A minibinder against a Vibrio cholerae fimbrial protein

We start with an 86-residue minibinder that lays two helices across the strands and neighbouring loops of its target, a fimbrial protein from Vibrio cholerae.

Here is the target: MNFKKNMLTSAFIMFASASAIAAPKTSTVQLNLSAVVPDSSFAFELKGLASNVTVNLDYVGGKFVDKVLPMQFTGKADATNDLKASLLKNTLANGADTLDLDVTVVDGLDSTKLTKLSFSPATIASGTADAQKVYENLKLKLSQPAGKTLQSGEYKGTVAVLFEAGI

And here is the starting design: SKEEILERLYPIFKDLEDEFRRKYRAAKSDKARRALTRKFRRGLRFWAREVVRTFNPDMDDEDIEEEAREIVEAYIKVSLPRFDEQ

Predicted structure:
């Protein structure tokens, strides 16, 4: 507590203390992407990864840095009905502390088109003639919400997103 | 928990019902209305299974199906106006 009094000796100790505090903040996010459509079969997955994959958020500059994950689309896009997505899970836990991640669908063809997901279905793409190109270029962004103060330790949990087009 | 499952399913079910009712009112035949009703009921079961599985990853498929069926039946009976009668 006597910060000024021990400035020179504490530089030694403060570097060790700061290093110990900064090093143990990690995250482990299990991702479940589910795309189920009664009338047609398509899927969204992380590019190059199977379902139920684990990703880590990088801790830089006092926060978890945004993580943008390209998705791989398989199947035929719906050129008539809107594509919608719902957030099912987004909470990471570190003991009693929780972090509710922001989950955003990004249009890879127009980065100004962002759809922050909620528990209610949100339209992320309209049914048009260009729907296939849009579906093939969607990305998922994971973000730490503003104002969250992280505790030391590992934040672990599942982000689950459900995609739907038509009925 | 079951409470969490229902909290996630209600907005999904409402969205499906709103689209179903719009299409049902616009349908031009009883055959089309029956097809829409079947599609709607399949959609409810489909989403119920997916949400139950998401919150119970270790549950086997038979138990998932039974819980989903119970949720859908309760939703139709108690939470929705009787759309088949209107």
């Amino acid at each position: 507590m006597n910060f000024k009094k021990n400035m020179l000796t504490s530089a030694f100790i403060m570097f060790a203390s700061a290093s110990a505090i900064a090093a143990p903040k990690t995250s482990t996010v299990q991702l479940n992407l589910s795309a189920v459509v009664p009338d047609s079969s398509f899927a969204f997955e992380l590019k190059g990864l199977a379902s139920n994959v684990t990703v880590n958020l990088d801790y830089v500059g006092g926060k978890f840095v945004d993580k943008v994950l390209p998705m791989q689309f398989t199947g035929k896009a719906d050129a008539t009905n809107d594509l919608k997505a719902s957030l099912l899970k987004n909470t990471l836990a570190n003991g009693a502390d929780t972090l509710d991640l922001d989950v955003t669908v990004v249009d890879g063809l127009d980065s100004t088109k962002l759809t922050k997901l909620s528990f209610s279905p949100a339209t992320i793409a309209s049914g048009t003639a260009d729907a296939q190109k849009v579906y093939e270029n969607l990305k998922l962004k994971l973000s730490q919400p503003a104002g969250k103060t992280l505790q030391s330790g590992e934040y672990k949990g599942t982000v689950a997103v459900l995609f739907e087009a038509g009925i | 928990s079951k409470e969490e499952i229902l909290e996630r399913l209600y907005p999904i079910f409402k969205d499906l019902e709103d689209e179903f009712r719009r299409k049902y009112r616009a349908a031009k035949s009883d055959k089309a209305r029956r097809a829409l009703t079947r599609k709607f009921r399949r959609g409810l079961r489909f989403w119920a299974r997916e949400v139950v599985r998401t919150f119970n990853p270790d549950m086997d498929d038979e138990d998932i199906e039974e819980e989903a069926r119970e949720i859908v039946e309760a939703y139709i009976k108690v939470s929705l106006p009787r759309f088949d009668e209107q």

On the binder's first helix, Arg8 meets target Leu88 and Phe119, while Asp15 pairs with target Lys84. The second helix runs from target Asp39, across Val36 and Leu162, to Leu88 and Lys89. Every structure and binding effect we discuss is computed, and would take experiments to confirm.

1. We begin with F46N, on the second helix, where Phe46 rests against target Val36. The variant's predicted grip on the target loosens sharply. The model cannot place it reliably, so we have no new contacts to read. A small, polar amide probably covers the valine much less well than an aromatic ring.

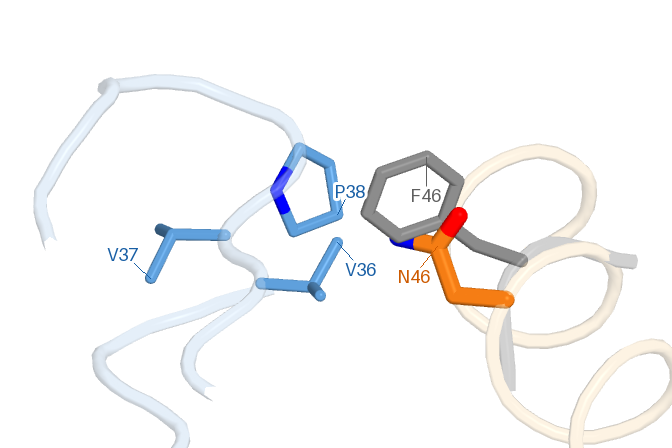
F46N laid onto the earlier pose, with the old side chain in gray, the new one in orange and target Val36, Val37 and Pro38 in blue. Throughout, dashed lines are the polar contacts of just the one model drawn; the text goes by what most predictions agree on, which may be fewer bonds.

2. The starting design is still the current lead, and we try T54S. Binder Thr54 touches target Leu88 and Lys89, and its backbone hydrogen-bonds to that lysine. The computed verdict for binding is severe impairment, and no trustworthy pose emerges. Serine keeps the hydroxyl but lacks the methyl group, which may support both the packing and the helix.

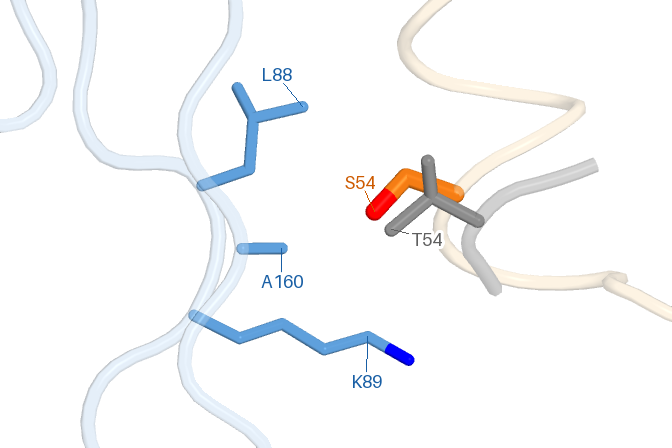
T54S beside target Leu88, Lys89 and Ala160.

3. Next comes R8V. Binder Arg8 lies against target Leu88 and Phe119 and hydrogen-bonds to the Leu88 backbone. For this binder, the mutation is predicted to hinder binding greatly. The variant's placement is uncertain, but a short, branched valine cannot make that side-chain hydrogen bond, which may explain the loss.

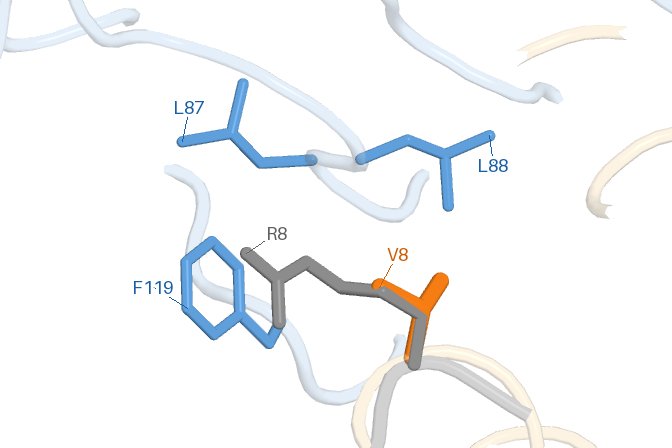
R8V laid onto the earlier pose, near target Leu87, Leu88 and Phe119.

4. This step combines E19H and W47Y. Binder Glu19 only grazes target Ile167, while Trp47 covers target Val36, Leu162 and Glu164. The predicted affinity improves greatly, and this variant becomes the current lead. His19 still just brushes Ile167. Tyr47 keeps the tryptophan's partners, adds Ile167 and hydrogen-bonds to Glu164. A slimmer ring with a hydroxyl may suit this partly polar patch, but the mutations arrive together, so neither earns the credit alone.

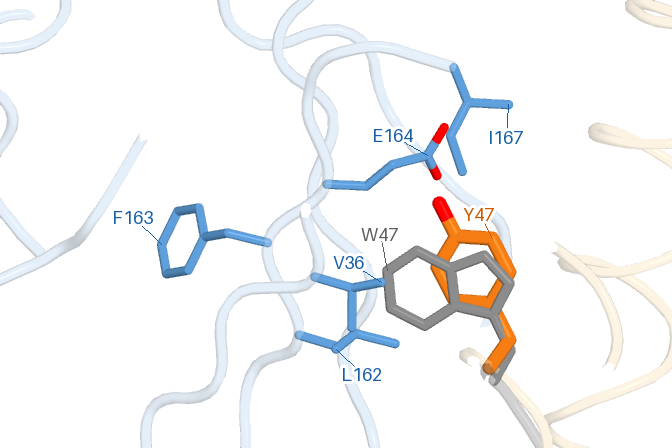
W47Y among target Val36, Leu162, Glu164 and Ile167.

5. On that background we try R8L, again replacing the arginine that meets target Leu88 and Phe119. The variant's modelled engagement with the target fades steeply. Leu8 still touches both residues, but the bond to the Leu88 backbone is gone. Hydrophobic contact alone seems insufficient here.

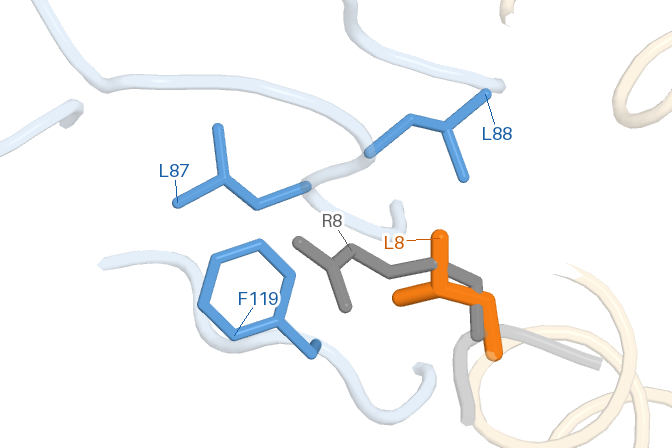
R8L beside target Leu87, Leu88 and Phe119.

6. Now we pair R8N with I12L, changing that same arginine and binder Ile12, which sits on target Ser86 and Pro121. Given both, predicted binding drops a long way. Asn8 scarcely reaches target Leu87, Leu88 and Phe119, Leu12 keeps only Pro121, and binder Tyr47 leaves target Val36. Asparagine is probably too short to stand in for arginine, although we cannot divide the blame between the mutations.

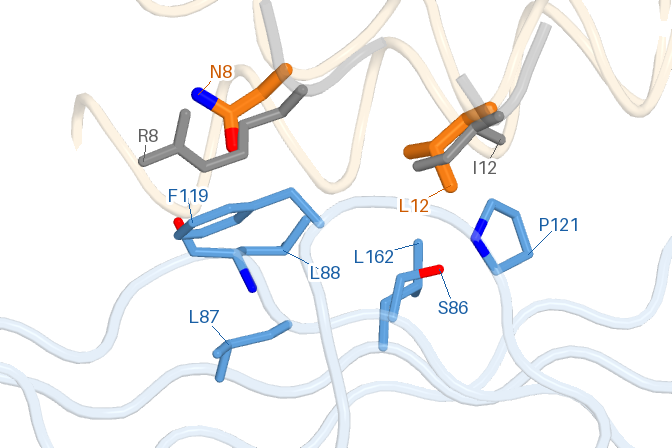
R8N and I12L with target Ser86, Leu88, Phe119 and Pro121.

7. With H19R we replace the histidine that skims target Ile167. The predicted grip tightens, and we carry this mutation forward. Arg19 forms a salt bridge with target Glu164 and lies along target Lys84. That bridge plausibly outweighs both the lysine's nearby positive charge and a lost contact between binder Leu16 and Ile167.

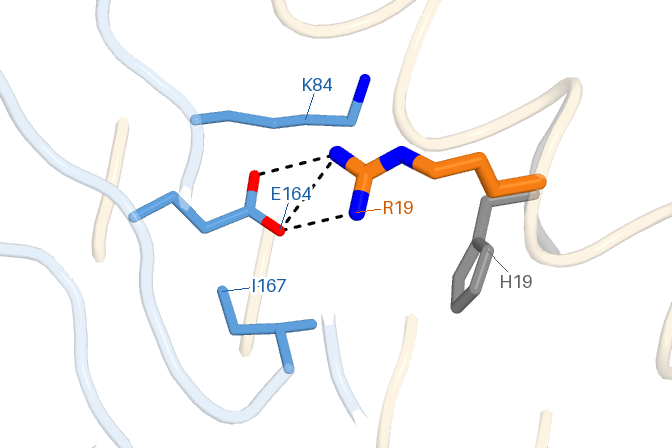
H19R with target Lys84, Glu164 and Ile167.

8. G43F puts a ring on the second helix, where Gly43 hardly meets target Ile167. The computed verdict for binding is essentially no change, so we keep glycine. Phe43 does settle against target Pro38 and Ile167, and the contacts do not tell us why that earns nothing.

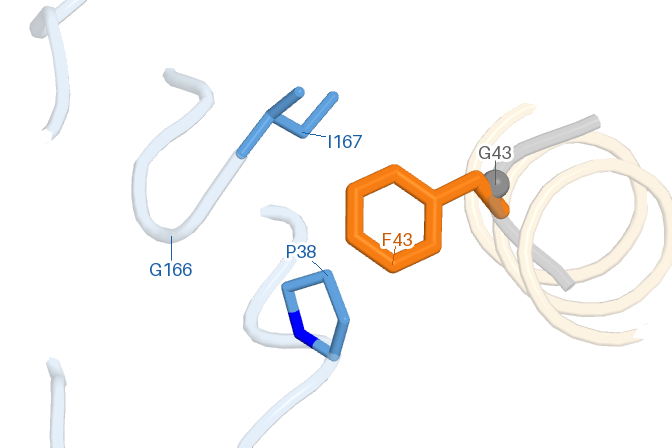
G43F near target Pro38, Gly166 and Ile167.

9. We turn to Y47T. Binder Tyr47 touches target Val36, Leu162, Glu164 and Ile167, with a hydrogen bond to the glutamate. For this binder, the mutation is predicted to help binding, and it joins the current lead. Thr47 itself touches only Leu162. Elsewhere, though, binder Lys23 reaches Ile167, and binder Lys39 gains packing and a salt bridge with target Asp39. The smaller side chain may let the helices settle better against the target's loops.

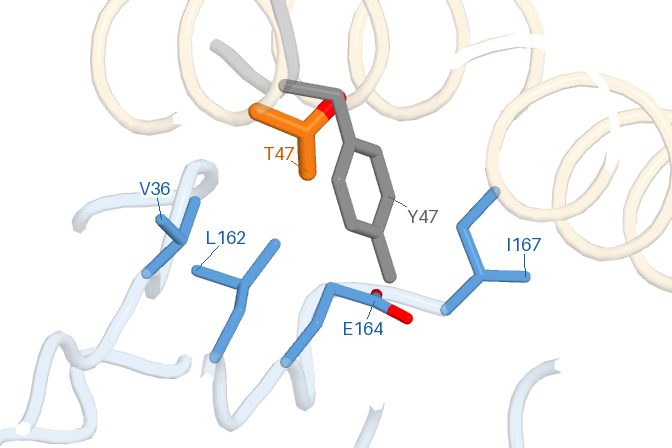
Y47T among target Val36, Leu162, Glu164 and Ile167.

10. E50D shortens binder Glu50, which hydrogen-bonds to target Ser34 and lies across Ser34, Val36 and Leu162. The computed affinity holds steady, and the current lead stays. Asp50 still touches Ser34 and Val36 but gives up the hydrogen bond and Leu162. The binder also loses its Lys39 salt bridge and Thr54 backbone bond, while its Ile12 gains Leu162. Either that gain compensates, or those polar links contribute little.

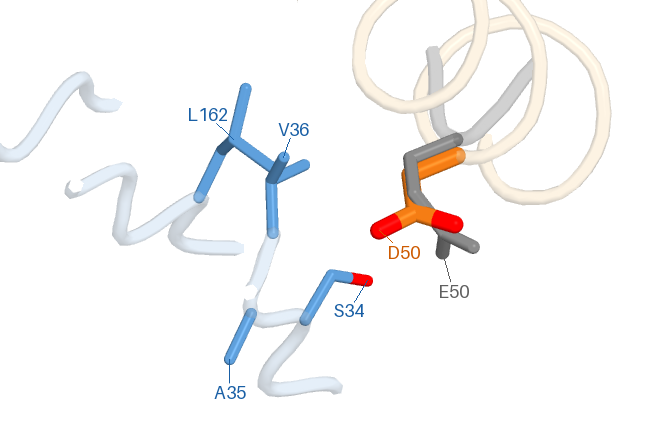
E50D beside target Ser34, Val36 and Leu162.

11. K39R exchanges one positive side chain for another, where binder Lys39 leans on target Asp39 and forms a salt bridge. Engagement with the target is expected to remain steady, so lysine stays. Arg39 bridges to both Asp39 and Asp78 of the target. Perhaps the cost of taking charges out of water offsets the extra pairing.

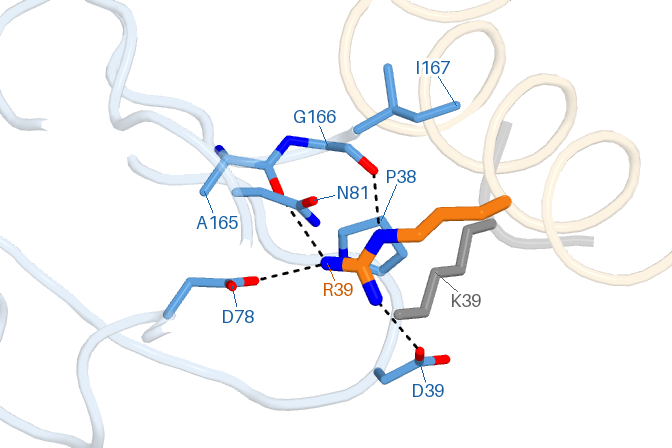
K39R with target Asp39, Asp78 and Ile167.

12. K39A removes that lysine's charge and most of the side chain that reaches target Asp39. Predicted binding stays about level, and we keep the current lead. Ala39 only brushes target Gly166 and Ile167. Binder Thr47 picks up target Glu164, and binder Thr54 loses its backbone bond. The salt bridge to Asp39 appears dispensable.

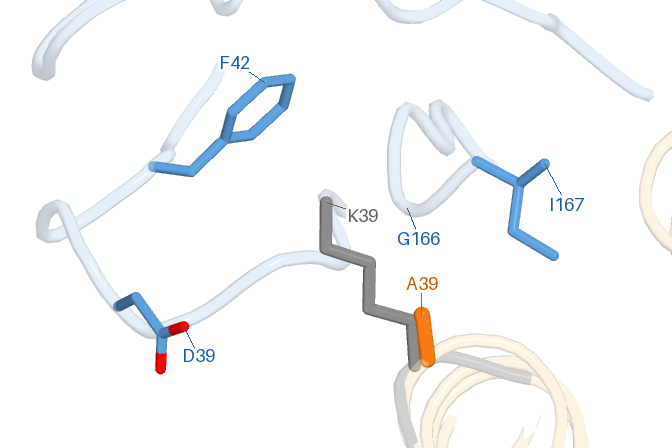
K39A near target Asp39, Gly166 and Ile167.

13. Now consider R19Y. In the current lead, Arg19 bridges to target Glu164 and touches target Lys84 and Ile167. The modelled grip neither tightens nor loosens appreciably, so arginine remains. The pose shifts, putting Tyr19 against target Pro38 and Ile167. Along the first helix, Ile12 trades target Pro121 for Leu162 and Glu164, Pro11 takes over from Asp15 on Pro121, and Lys23 leaves Ile167. The new packing may make up for the missing salt bridge.

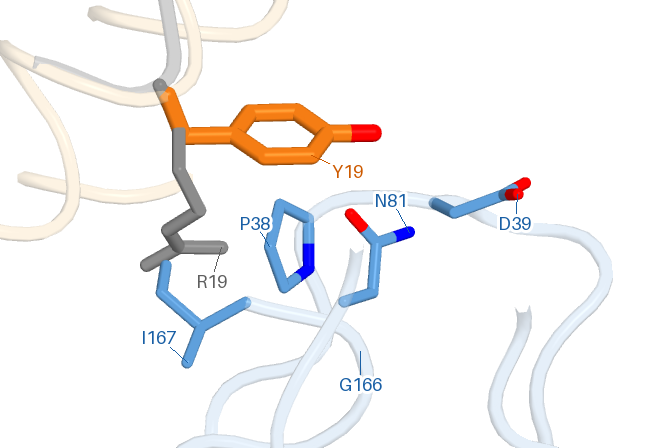
R19Y, with the old binder laid onto the new pose, near target Pro38, Asp39 and Ile167.

14. K39V puts a branched hydrophobic residue in place of the lysine paired with target Asp39. The predicted verdict for binding is no real change, and the mutation is not kept. Val39 has no salt bridge and rests on target Ile167 instead. This position seems to accept quite different chemistries.

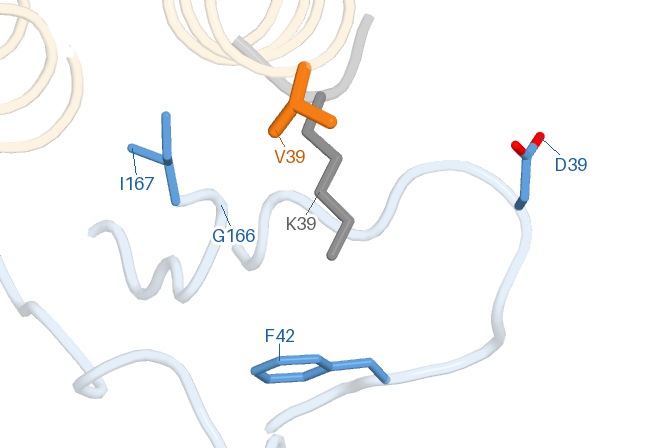
K39V near target Asp39, Gly166 and Ile167.

15. F55W enlarges the ring of binder Phe55, which lies against target Lys89. For this binder, the mutation is predicted to be roughly neutral, so phenylalanine stays. Trp55 reaches target Leu88 as well as Lys89, and binder Leu16 meets target Glu164, but binder Thr54 loses its backbone bond. These small changes may cancel, or each may matter little.

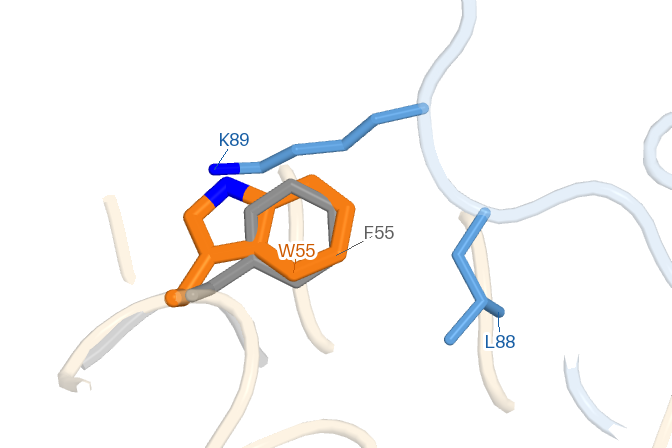
F55W beside target Leu88 and Lys89.

16. G43I takes us back to binder Gly43, which now lightly touches target Pro38. The predicted affinity holds about steady, and we again keep glycine. Ile43 contacts target Pro38, Glu164, Gly166 and Ile167, while binder Thr47 comes away from target Leu162. As with phenylalanine, there appears to be room here, but little reward for filling it.

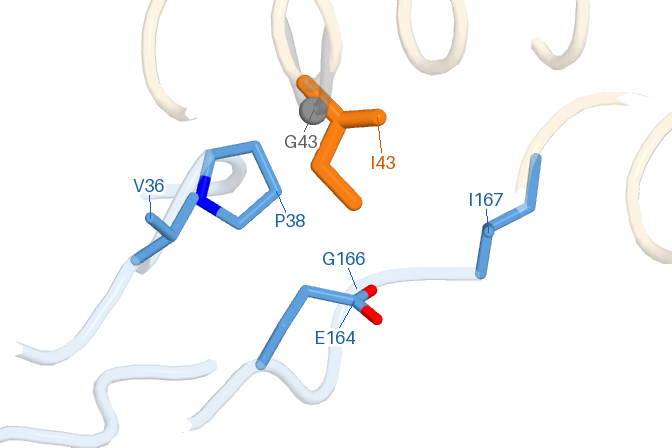
G43I among target Pro38, Glu164, Gly166 and Ile167.

17. We combine K39R and T47Y, where binder Lys39 pairs with target Asp39 and Thr47 touches target Leu162. The variant's modelled engagement fades, and we set it aside. Arg39 keeps the salt bridge, and Tyr47 covers target Val36, Leu162 and Glu164, hydrogen-bonding to the last. Yet binder Lys23 loses target Ile167, binder Arg42 stops packing against target Pro38, and binder Glu50 loses its bond to target Ser34. Since K39R alone is neutral, tyrosine is the likely cause, perhaps because its bulk holds neighbouring residues off the target.

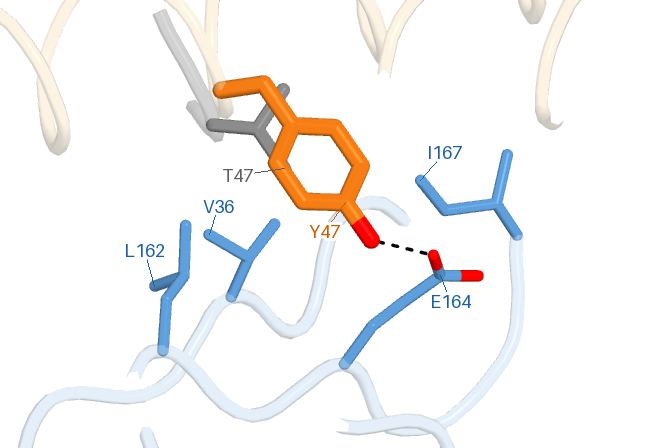
T47Y among target Val36, Leu162, Glu164 and Ile167.

The best design overall is the one from step 9: SKEEILERLYPIFKDLEDRFRRKYRAAKSDKARRALTRKFRRGLRFTAREVVRTFNPDMDDEDIEEEAREIVEAYIKVSLPRFDEQ

It differs from the start by E19R and W47T, and is predicted to bind far better, with a confidently modelled interface.

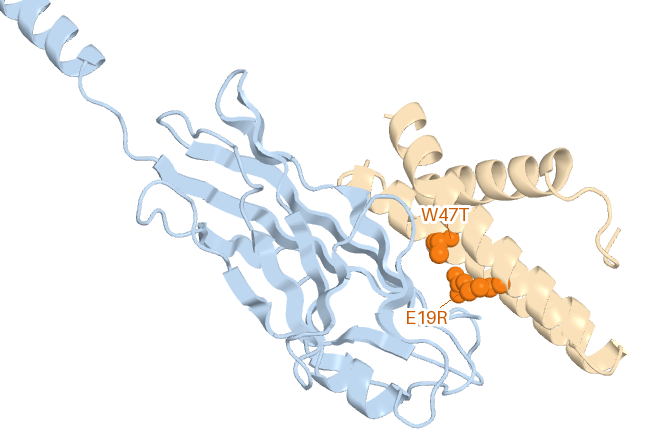
The whole final complex, with the target in pale blue, the binder in pale orange and the changed side chains, Arg19 and Thr47, as orange spheres.

So what does this target want from a binder? On the first helix, the predictions favor arginine at position 8, long enough to lie across target Leu88 and Phe119 and bond to the backbone. At position 19 they prefer arginine, paired with target Glu164, to histidine, although tyrosine does about as well through packing. On the second helix, they favor an aromatic Phe46 over target Val36, a compact Thr47 against target Leu162, and Thr54, with its methyl group, beside target Leu88 and Lys89.

Binder positions 39, 43, 50 and 55 tolerate the single mutations we have seen, and extra contacts there bring no predicted gain. What the predictions warn against is giving up Arg8, putting a small polar residue at 46, trimming Thr54 to serine, or returning a bulky ring to 47, where more local contact seems to come at the expense of the wider interface.